User: The target is a PaaI family thioesterase from Sphingomonadaceae.

Target sequence: MIRLPPYGEALGIEPIRDEHSRLVLKLPFGNHVSGRPGFLHGGAIAGLLEIAGIMSLYDQLGEDDRPQVKPITVTTDFMRNGFPKMTYAAGIITRSGRRMANVESFAWQDDESKPIAASRMNLLLVRK

Starting nanobody, numbered sequentially along the chain: QVQLQESGGGLVQPGGSLRLSCAASGSDISRFKMGWYRQDPGKGRELVALIKSLGSTEYAGSVKGRFTISRDNAKNTVYLEMSSLKPEDTAVYYCNATRYFRPPKVLEFWGQGTQVTVSS

Predicted starting complex, target first:
Amino acid sequence: MIRLPPYGEALGIEPIRDEHSRLVLKLPFGNHVSGRPGFLHGGAIAGLLEIAGIMSLYDQLGEDDRPQVKPITVTTDFMRNGFPKMTYAAGIITRSGRRMANVESFAWQDDESKPIAASRMNLLLVRK
Amino acid sequence: QVQLQESGGGLVQPGGSLRLSCAASGSDISRFKMGWYRQDPGKGRELVALIKSLGSTEYAGSVKGRFTISRDNAKNTVYLEMSSLKPEDTAVYYCNATRYFRPPKVLEFWGQGTQVTVSS
């Protein structure tokens, strides 16, 4: 089972598996992730996206391959407003090497085909 | 377009071993999540084992410790090593390839299946 970082716990994130065993993160709405009245906070969305990308990488790595992951660059595009409802996110590994990985992540609410936000990440992988 | 061809099934006595192979053609499977599923007559397909593109594996509780999934990306092939086989392992075994892209795109391919029969 993939463990959440403490910040993921603070956000109230719940990891689940879809019908194809893909890791999906759920972010319940509450006051702690509220932005302007009636909207999900952009910082919470960005945090969700980063955690989804990194956890998706760990989810794909072998059990004996647990590098320390250090974000180098994180770029987040906010495409649609987030509303006070459940938010989902998943990550996609676009490249992975010994020292670097490139990951994308996507967040959606009602319709996965219409993401509310997306991130692209360059991740340093520190292995012993 | 990925085409998956399973092989290695057959009849085996309880306690025996088999190695299933799933050869892929049409595209490189190195970025795919590969899996073995099995199906009894009249039931849905159940997950047996998964191997993800970077090596993570997952097993159904009923086969843990007895089955091992592996992949050889150079040969575009996935294997299921089955040992200590039981009559309950009797089923048609299917190979699956799944890859997620930017939502909502997902590619999923299935093989035709190979029969495994465990009986004395």

Advisor: All structures and outcomes here are computed predictions, and none has been tested experimentally.

User: What happens with R102→Y + P103→A in the binder's CDR3?

Advisor: The variant scores far below the starting design, which remains the parent sequence. R102 forms a salt bridge with target E104 and rests against F106, while P103 lies against target F106 and E112. The variant has no reliably predicted pose. Losing the charge pair or proline's rigidity could be responsible, but the two swaps cannot be separated.

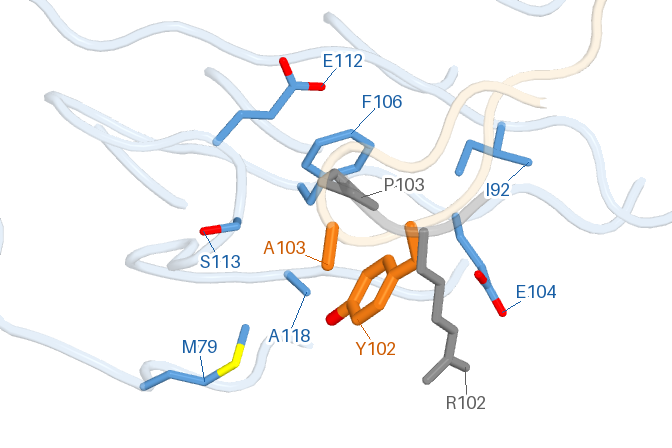
R102→Y + P103→A near target E104, F106 and E112, with old side chains gray, new ones orange and target residues blue. In every panel, a dashed line is a polar contact in that particular model; some don't hold up in repeat predictions, and the text doesn't count them.

User: And Y100→H + P104→G, in the same loop?

Advisor: Predicted affinity increases, and this becomes the parent sequence. H100 keeps tyrosine's packing against target H20 and R22 but gives up its hydrogen bonds to D18 and H20. At 104, proline's contact with target S113 gives way to a hydrogen bond from the glycine backbone to E112. Binder R102 loses contact with target F106, as does P103 with target E112. Glycine may let the loop settle differently, though neither swap can be credited alone.

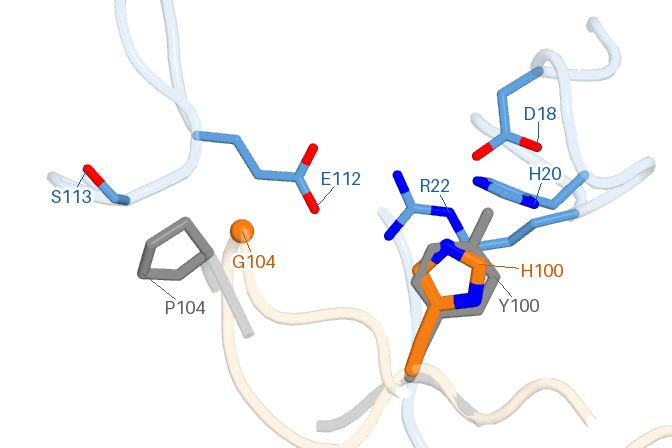
Y100→H + P104→G with target D18, H20, R22, E112 and S113.

User: What about L54→A in CDR2?

Advisor: It is strongly disfavored by the calculation and is dropped. L54 nestles against target Q60, L61 and S96, where the end of a helix meets a strand. With alanine, the binder cannot be placed with confidence. A methyl group is probably too small to replace leucine's nonpolar packing.

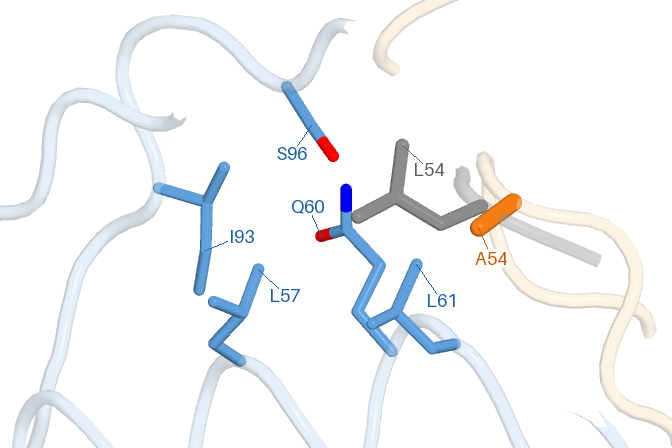
L54→A among target L57, Q60, L61, I93 and S96.

User: How does S53→D + L54→I fare?

Advisor: Predicted affinity decreases sharply, so the parent sequence stays. D53 still hydrogen-bonds to target Q60 but lacks serine's additional backbone bond, and I54 touches target Q60 and L61 without reaching S96. Binder R31 loses its bond to target T94, and K52 and G55 lose contacts with Q60. Gains elsewhere, including a salt bridge from binder E58 to target R17, do not compensate. The added charge or isoleucine's branching near the backbone may unsettle the loop.

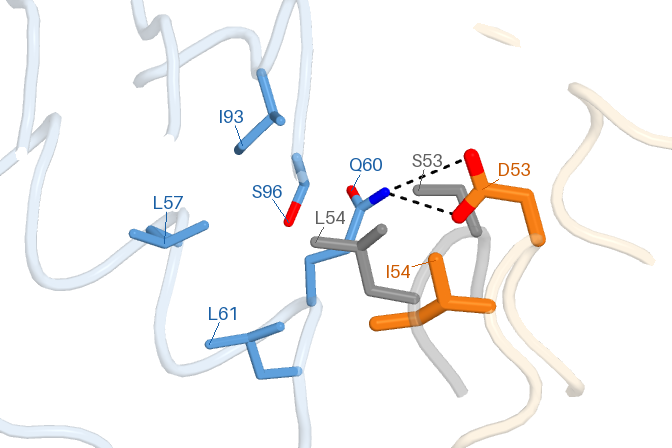
S53→D + L54→I beside target Q60, L61 and S96.

User: What does S56→G do?

Advisor: This swap is predicted to strengthen binding and is carried forward. Serine's packing against target Q60 and its hydrogen bond to the D59 backbone disappear, while the main-chain bond to Q60 survives. Binder K52 now bonds to the D59 backbone, although binder E58 comes close to that residue's like charge. Glycine can adopt backbone angles that other residues resist, which may suit this turn.

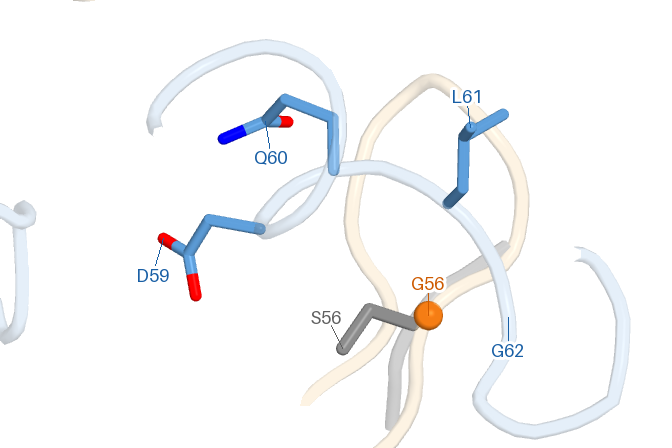
S56→G alongside target D59, Q60, L61 and G62.

User: And P103→R in CDR3?

Advisor: It scores about level with the parent sequence and is not kept. Proline's contacts with target F106 and P115 are exchanged for packing against S113 and a hydrogen bond to its backbone. The arginine also approaches the positive charge of target R80, so gains and costs may cancel.

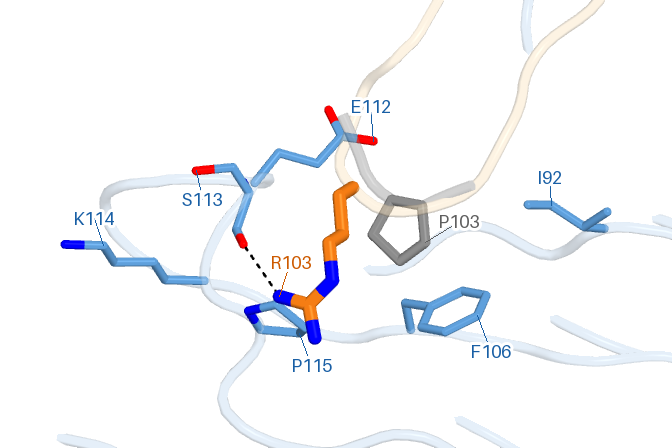
P103→R near target F106, S113 and P115.

User: What comes of K52→Q + G56→F?

Advisor: The pair scores below the parent sequence and is set aside. Q52 still touches target Q60 and avoids lysine's repulsion with R17, but loses both the salt bridge and the hydrogen bond to D59. F56 retains the main-chain bond to target Q60 and adds packing against D59, Q60 and E63, while binder L54 gains a backbone bond to target G62. Losing the charge pair, the glycine or both may outweigh that extra contact.

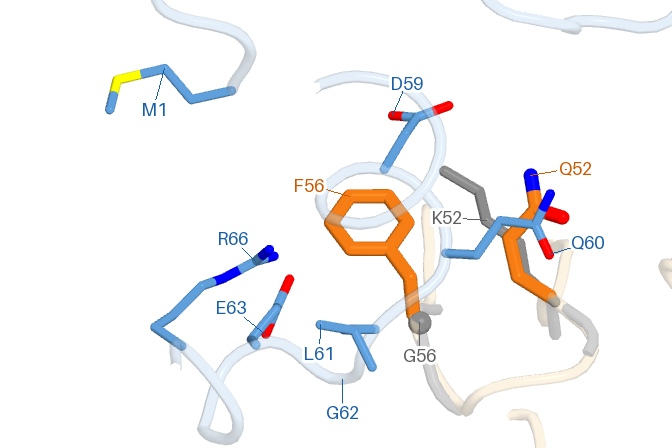
K52→Q + G56→F with target D59, Q60 and E63.

User: How about L54→D + T98→S?

Advisor: The calculation heavily disfavors it, and neither swap is kept. In the parent sequence, L54 sits against target Q60, L61 and S96, and T98 against target H20. No dependable pose emerges for the variant. Putting a carboxylate in leucine's place is plausibly costly because it must shed water, but the swap at 98 may contribute too.

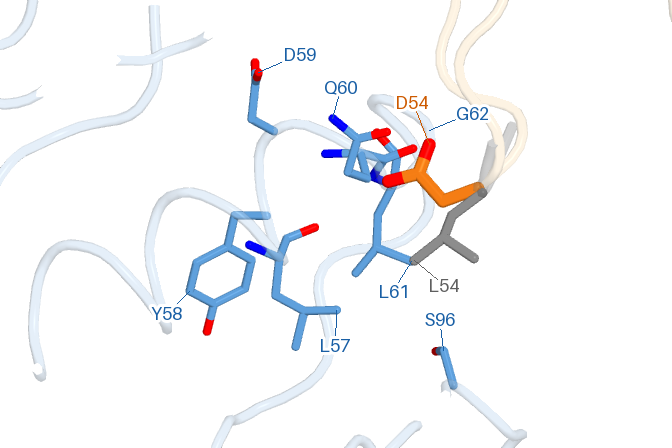
L54→D near target Q60, L61 and S96, with the variant laid onto the earlier design's pose.

User: What about R31→K in CDR1?

Advisor: Predicted affinity is essentially unchanged, and R31 stays. Both side chains hydrogen-bond to the backbone of target T94, so either long, positive donor appears adequate at this strand.

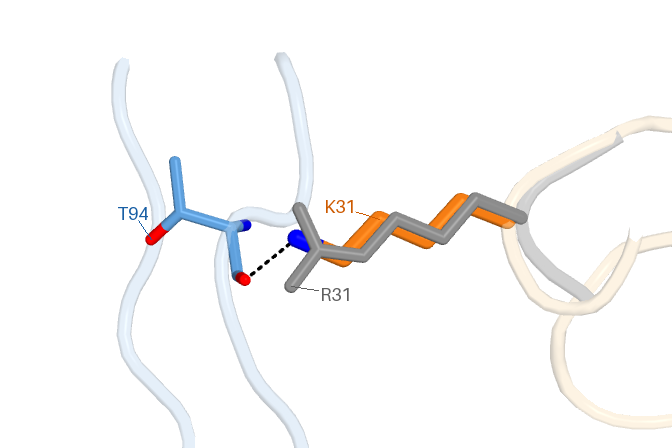
R31→K beside target T94.

User: And K52→R + T98→V?

Advisor: This variant is favored by the calculation and becomes the parent sequence. R52 keeps the salt bridge to target D59, the contact with Q60 and the proximity to positive R17. It trades lysine's bond to the D59 backbone for one to the target S21 backbone, and adds packing against D59. V98 touches target H20 as threonine does, and binder E58 no longer sits close to target D59. Arginine's broad charged group may link the two target segments better, but its effect is not isolated from valine's.

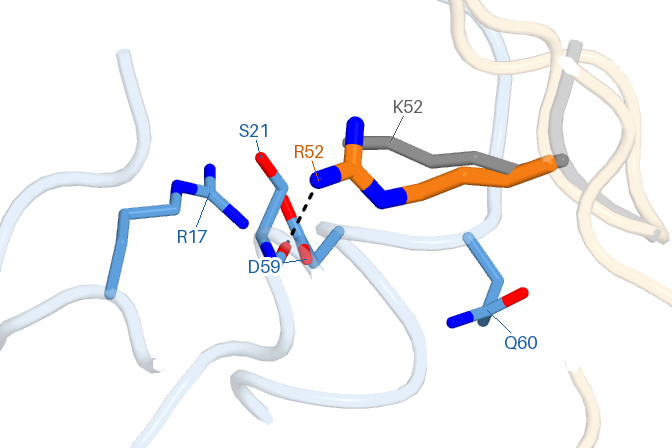
K52→R among target R17, S21, D59 and Q60.

User: What is the result of G56→T?

Advisor: It is predicted to weaken binding, so glycine remains. Threonine preserves the main-chain bond to target Q60, leans against that residue and adds hydrogen bonds to the backbones of D59, Q60 and L61. Those gains do not explain the outcome. Binder E58 again approaches target D59, but it also does so in the favored S56→G variant. A preference for glycine's backbone freedom would fit both results.

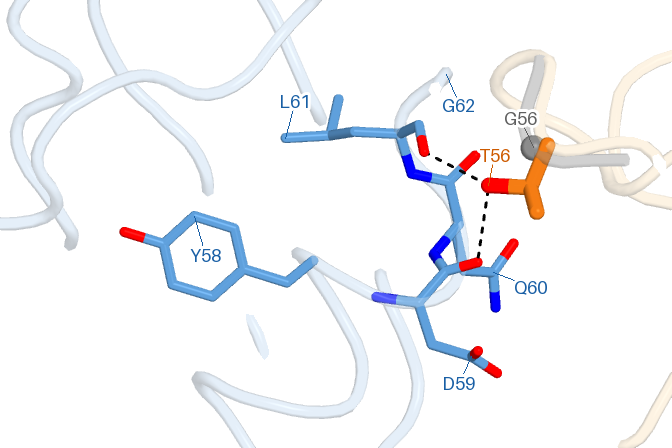
G56→T next to target D59, Q60 and L61.

User: How does L54→V + E108→G compare?

Advisor: It scores far below the parent sequence and is discarded. V54 touches the same target residues as leucine, Q60, L61 and S96. E108 only grazes target H20, and G108 makes no lasting contact. Binder R52 loses its bond to target S21, and G55 its backbone bond to Q60. The shorter valine may maintain its contacts by displacing the loop, although glycine at 108 could separately loosen CDR3.

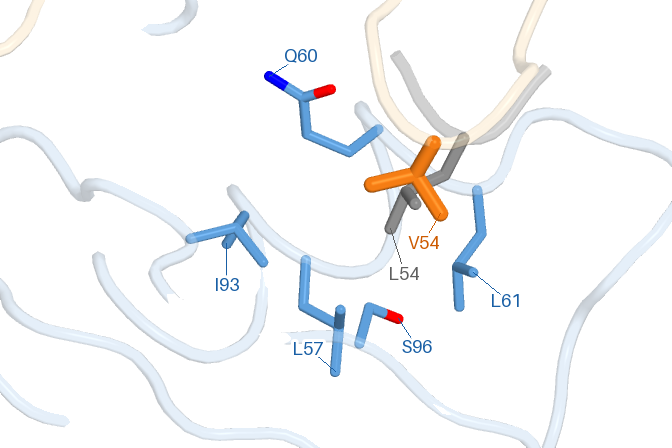
L54→V with target Q60, L61 and S96.

User: What about L54→I + G56→D?

Advisor: Predicted affinity decreases steeply, leaving the parent sequence in place. The pose is too uncertain to say what becomes of L54's packing or G56's backbone bond to target Q60. Isoleucine changes the shape at 54, and aspartate replaces glycine with a negative charge near target D59. Either could be harmful.

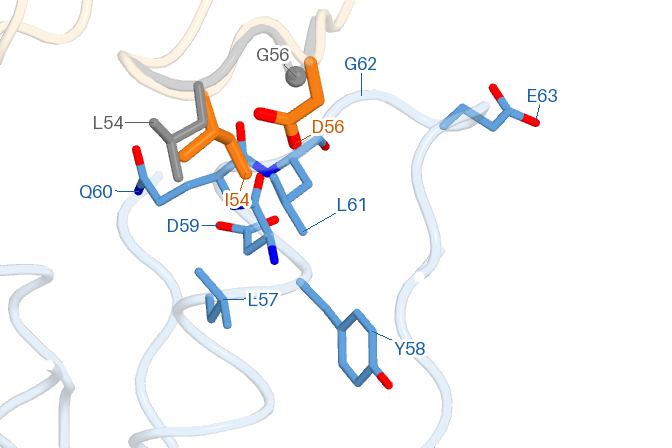
L54→I + G56→D near target D59, Q60 and L61, with the variant superimposed on the earlier design's pose.

User: And R52→G + G104→D?

Advisor: The pair is predicted to weaken binding greatly and is not adopted. G52 merely brushes target Q60, losing arginine's interactions with D59 and S21. D104 lies against target E112 and S113 but lacks glycine's backbone bond to E112. Binder K33 leaves target H20 for S21 and D59, close to positive R17, and P103 loses contact with target P115. K33 seems to fill in for the arginine, yet both swaps remove interactions, so the cost cannot be assigned to one.

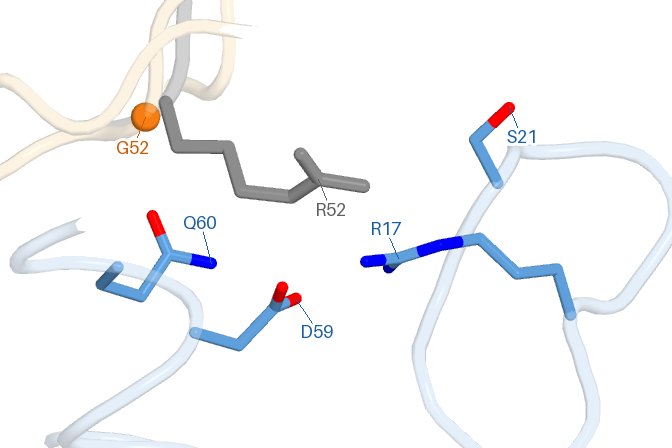
R52→G with target R17, S21, D59 and Q60.

User: What does K33→Q + H100→Y give?

Advisor: The calculation has no clear preference, so the parent sequence stands. Q33 bonds to the target H20 backbone just as lysine does. Y100 keeps the packing against target H20 and R22 and regains a hydrogen bond to D18. Binder R52 adds bonds to target S21 and D59, and E58 to S21, without a net predicted benefit. Either ring seems acceptable at 100, unless the swaps offset each other.

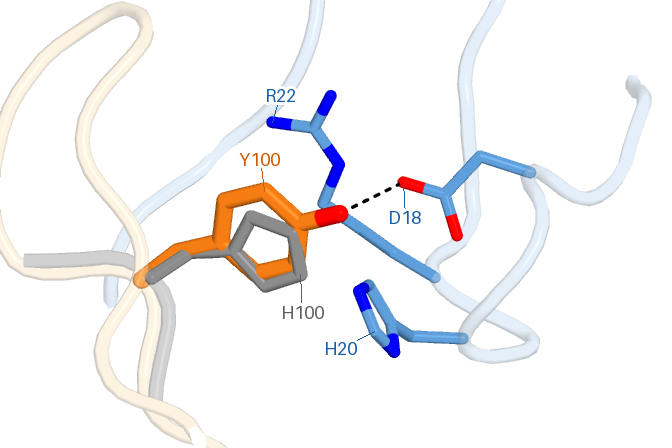
H100→Y beside target D18, H20 and R22.

User: How about S53→T?

Advisor: It scores about the same, and serine is retained. Both residues hydrogen-bond to target Q60 through backbone and side chain, so the extra methyl group appears to be tolerated.

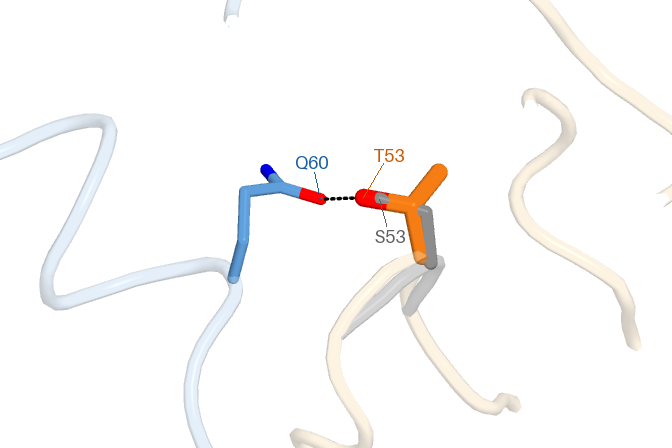
S53→T next to target Q60.

User: Which design comes out best overall?

Advisor: The one carrying K52→R + S56→G + T98→V + Y100→H + P104→G. It scores far above the starting design, and its interface is predicted with confidence.

Final sequence: QVQLQESGGGLVQPGGSLRLSCAASGSDISRFKMGWYRQDPGKGRELVALIRSLGGTEYAGSVKGRFTISRDNAKNTVYLEMSSLKPEDTAVYYCNAVRHFRPGKVLEFWGQGTQVTVSS

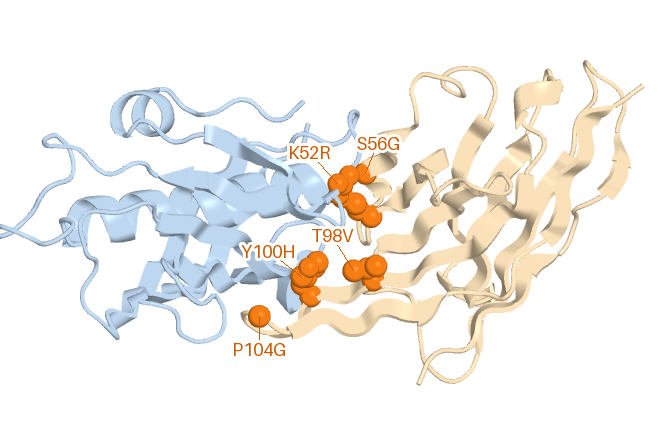
The whole final complex, with the target pale blue, the binder pale orange and side chains that differ from the start as orange spheres.

User: What does this target want from a binder?

Advisor: The predictions favor a CDR2 fitted closely around target D59, Q60 and L61. That means a positive side chain at 52 to pair with D59, arginine in the best design, and a small hydroxyl residue at 53 to bond with Q60. Leucine is preferred at 54 and glycine at 56, with the backbones of binder G55 and G56 holding Q60.

A second patch surrounds target H20 and R22, met by a hydrogen-bond donor at binder 33, valines at 98 and 106, and histidine or tyrosine at 100. Binder P103 and G104 engage the region around target F106, E112 and P115, while arginine or lysine at 31 reaches the target T94 backbone.

The predictions argue most against replacing L54: every such variant scores far lower, although only alanine is tested alone. They also disfavor a side chain at 56, the paired swaps that remove the charge at 52, and R102→Y + P103→A. Extra contacts alone do not reliably raise predicted affinity here, and preserving the fit of CDR2 appears to matter more.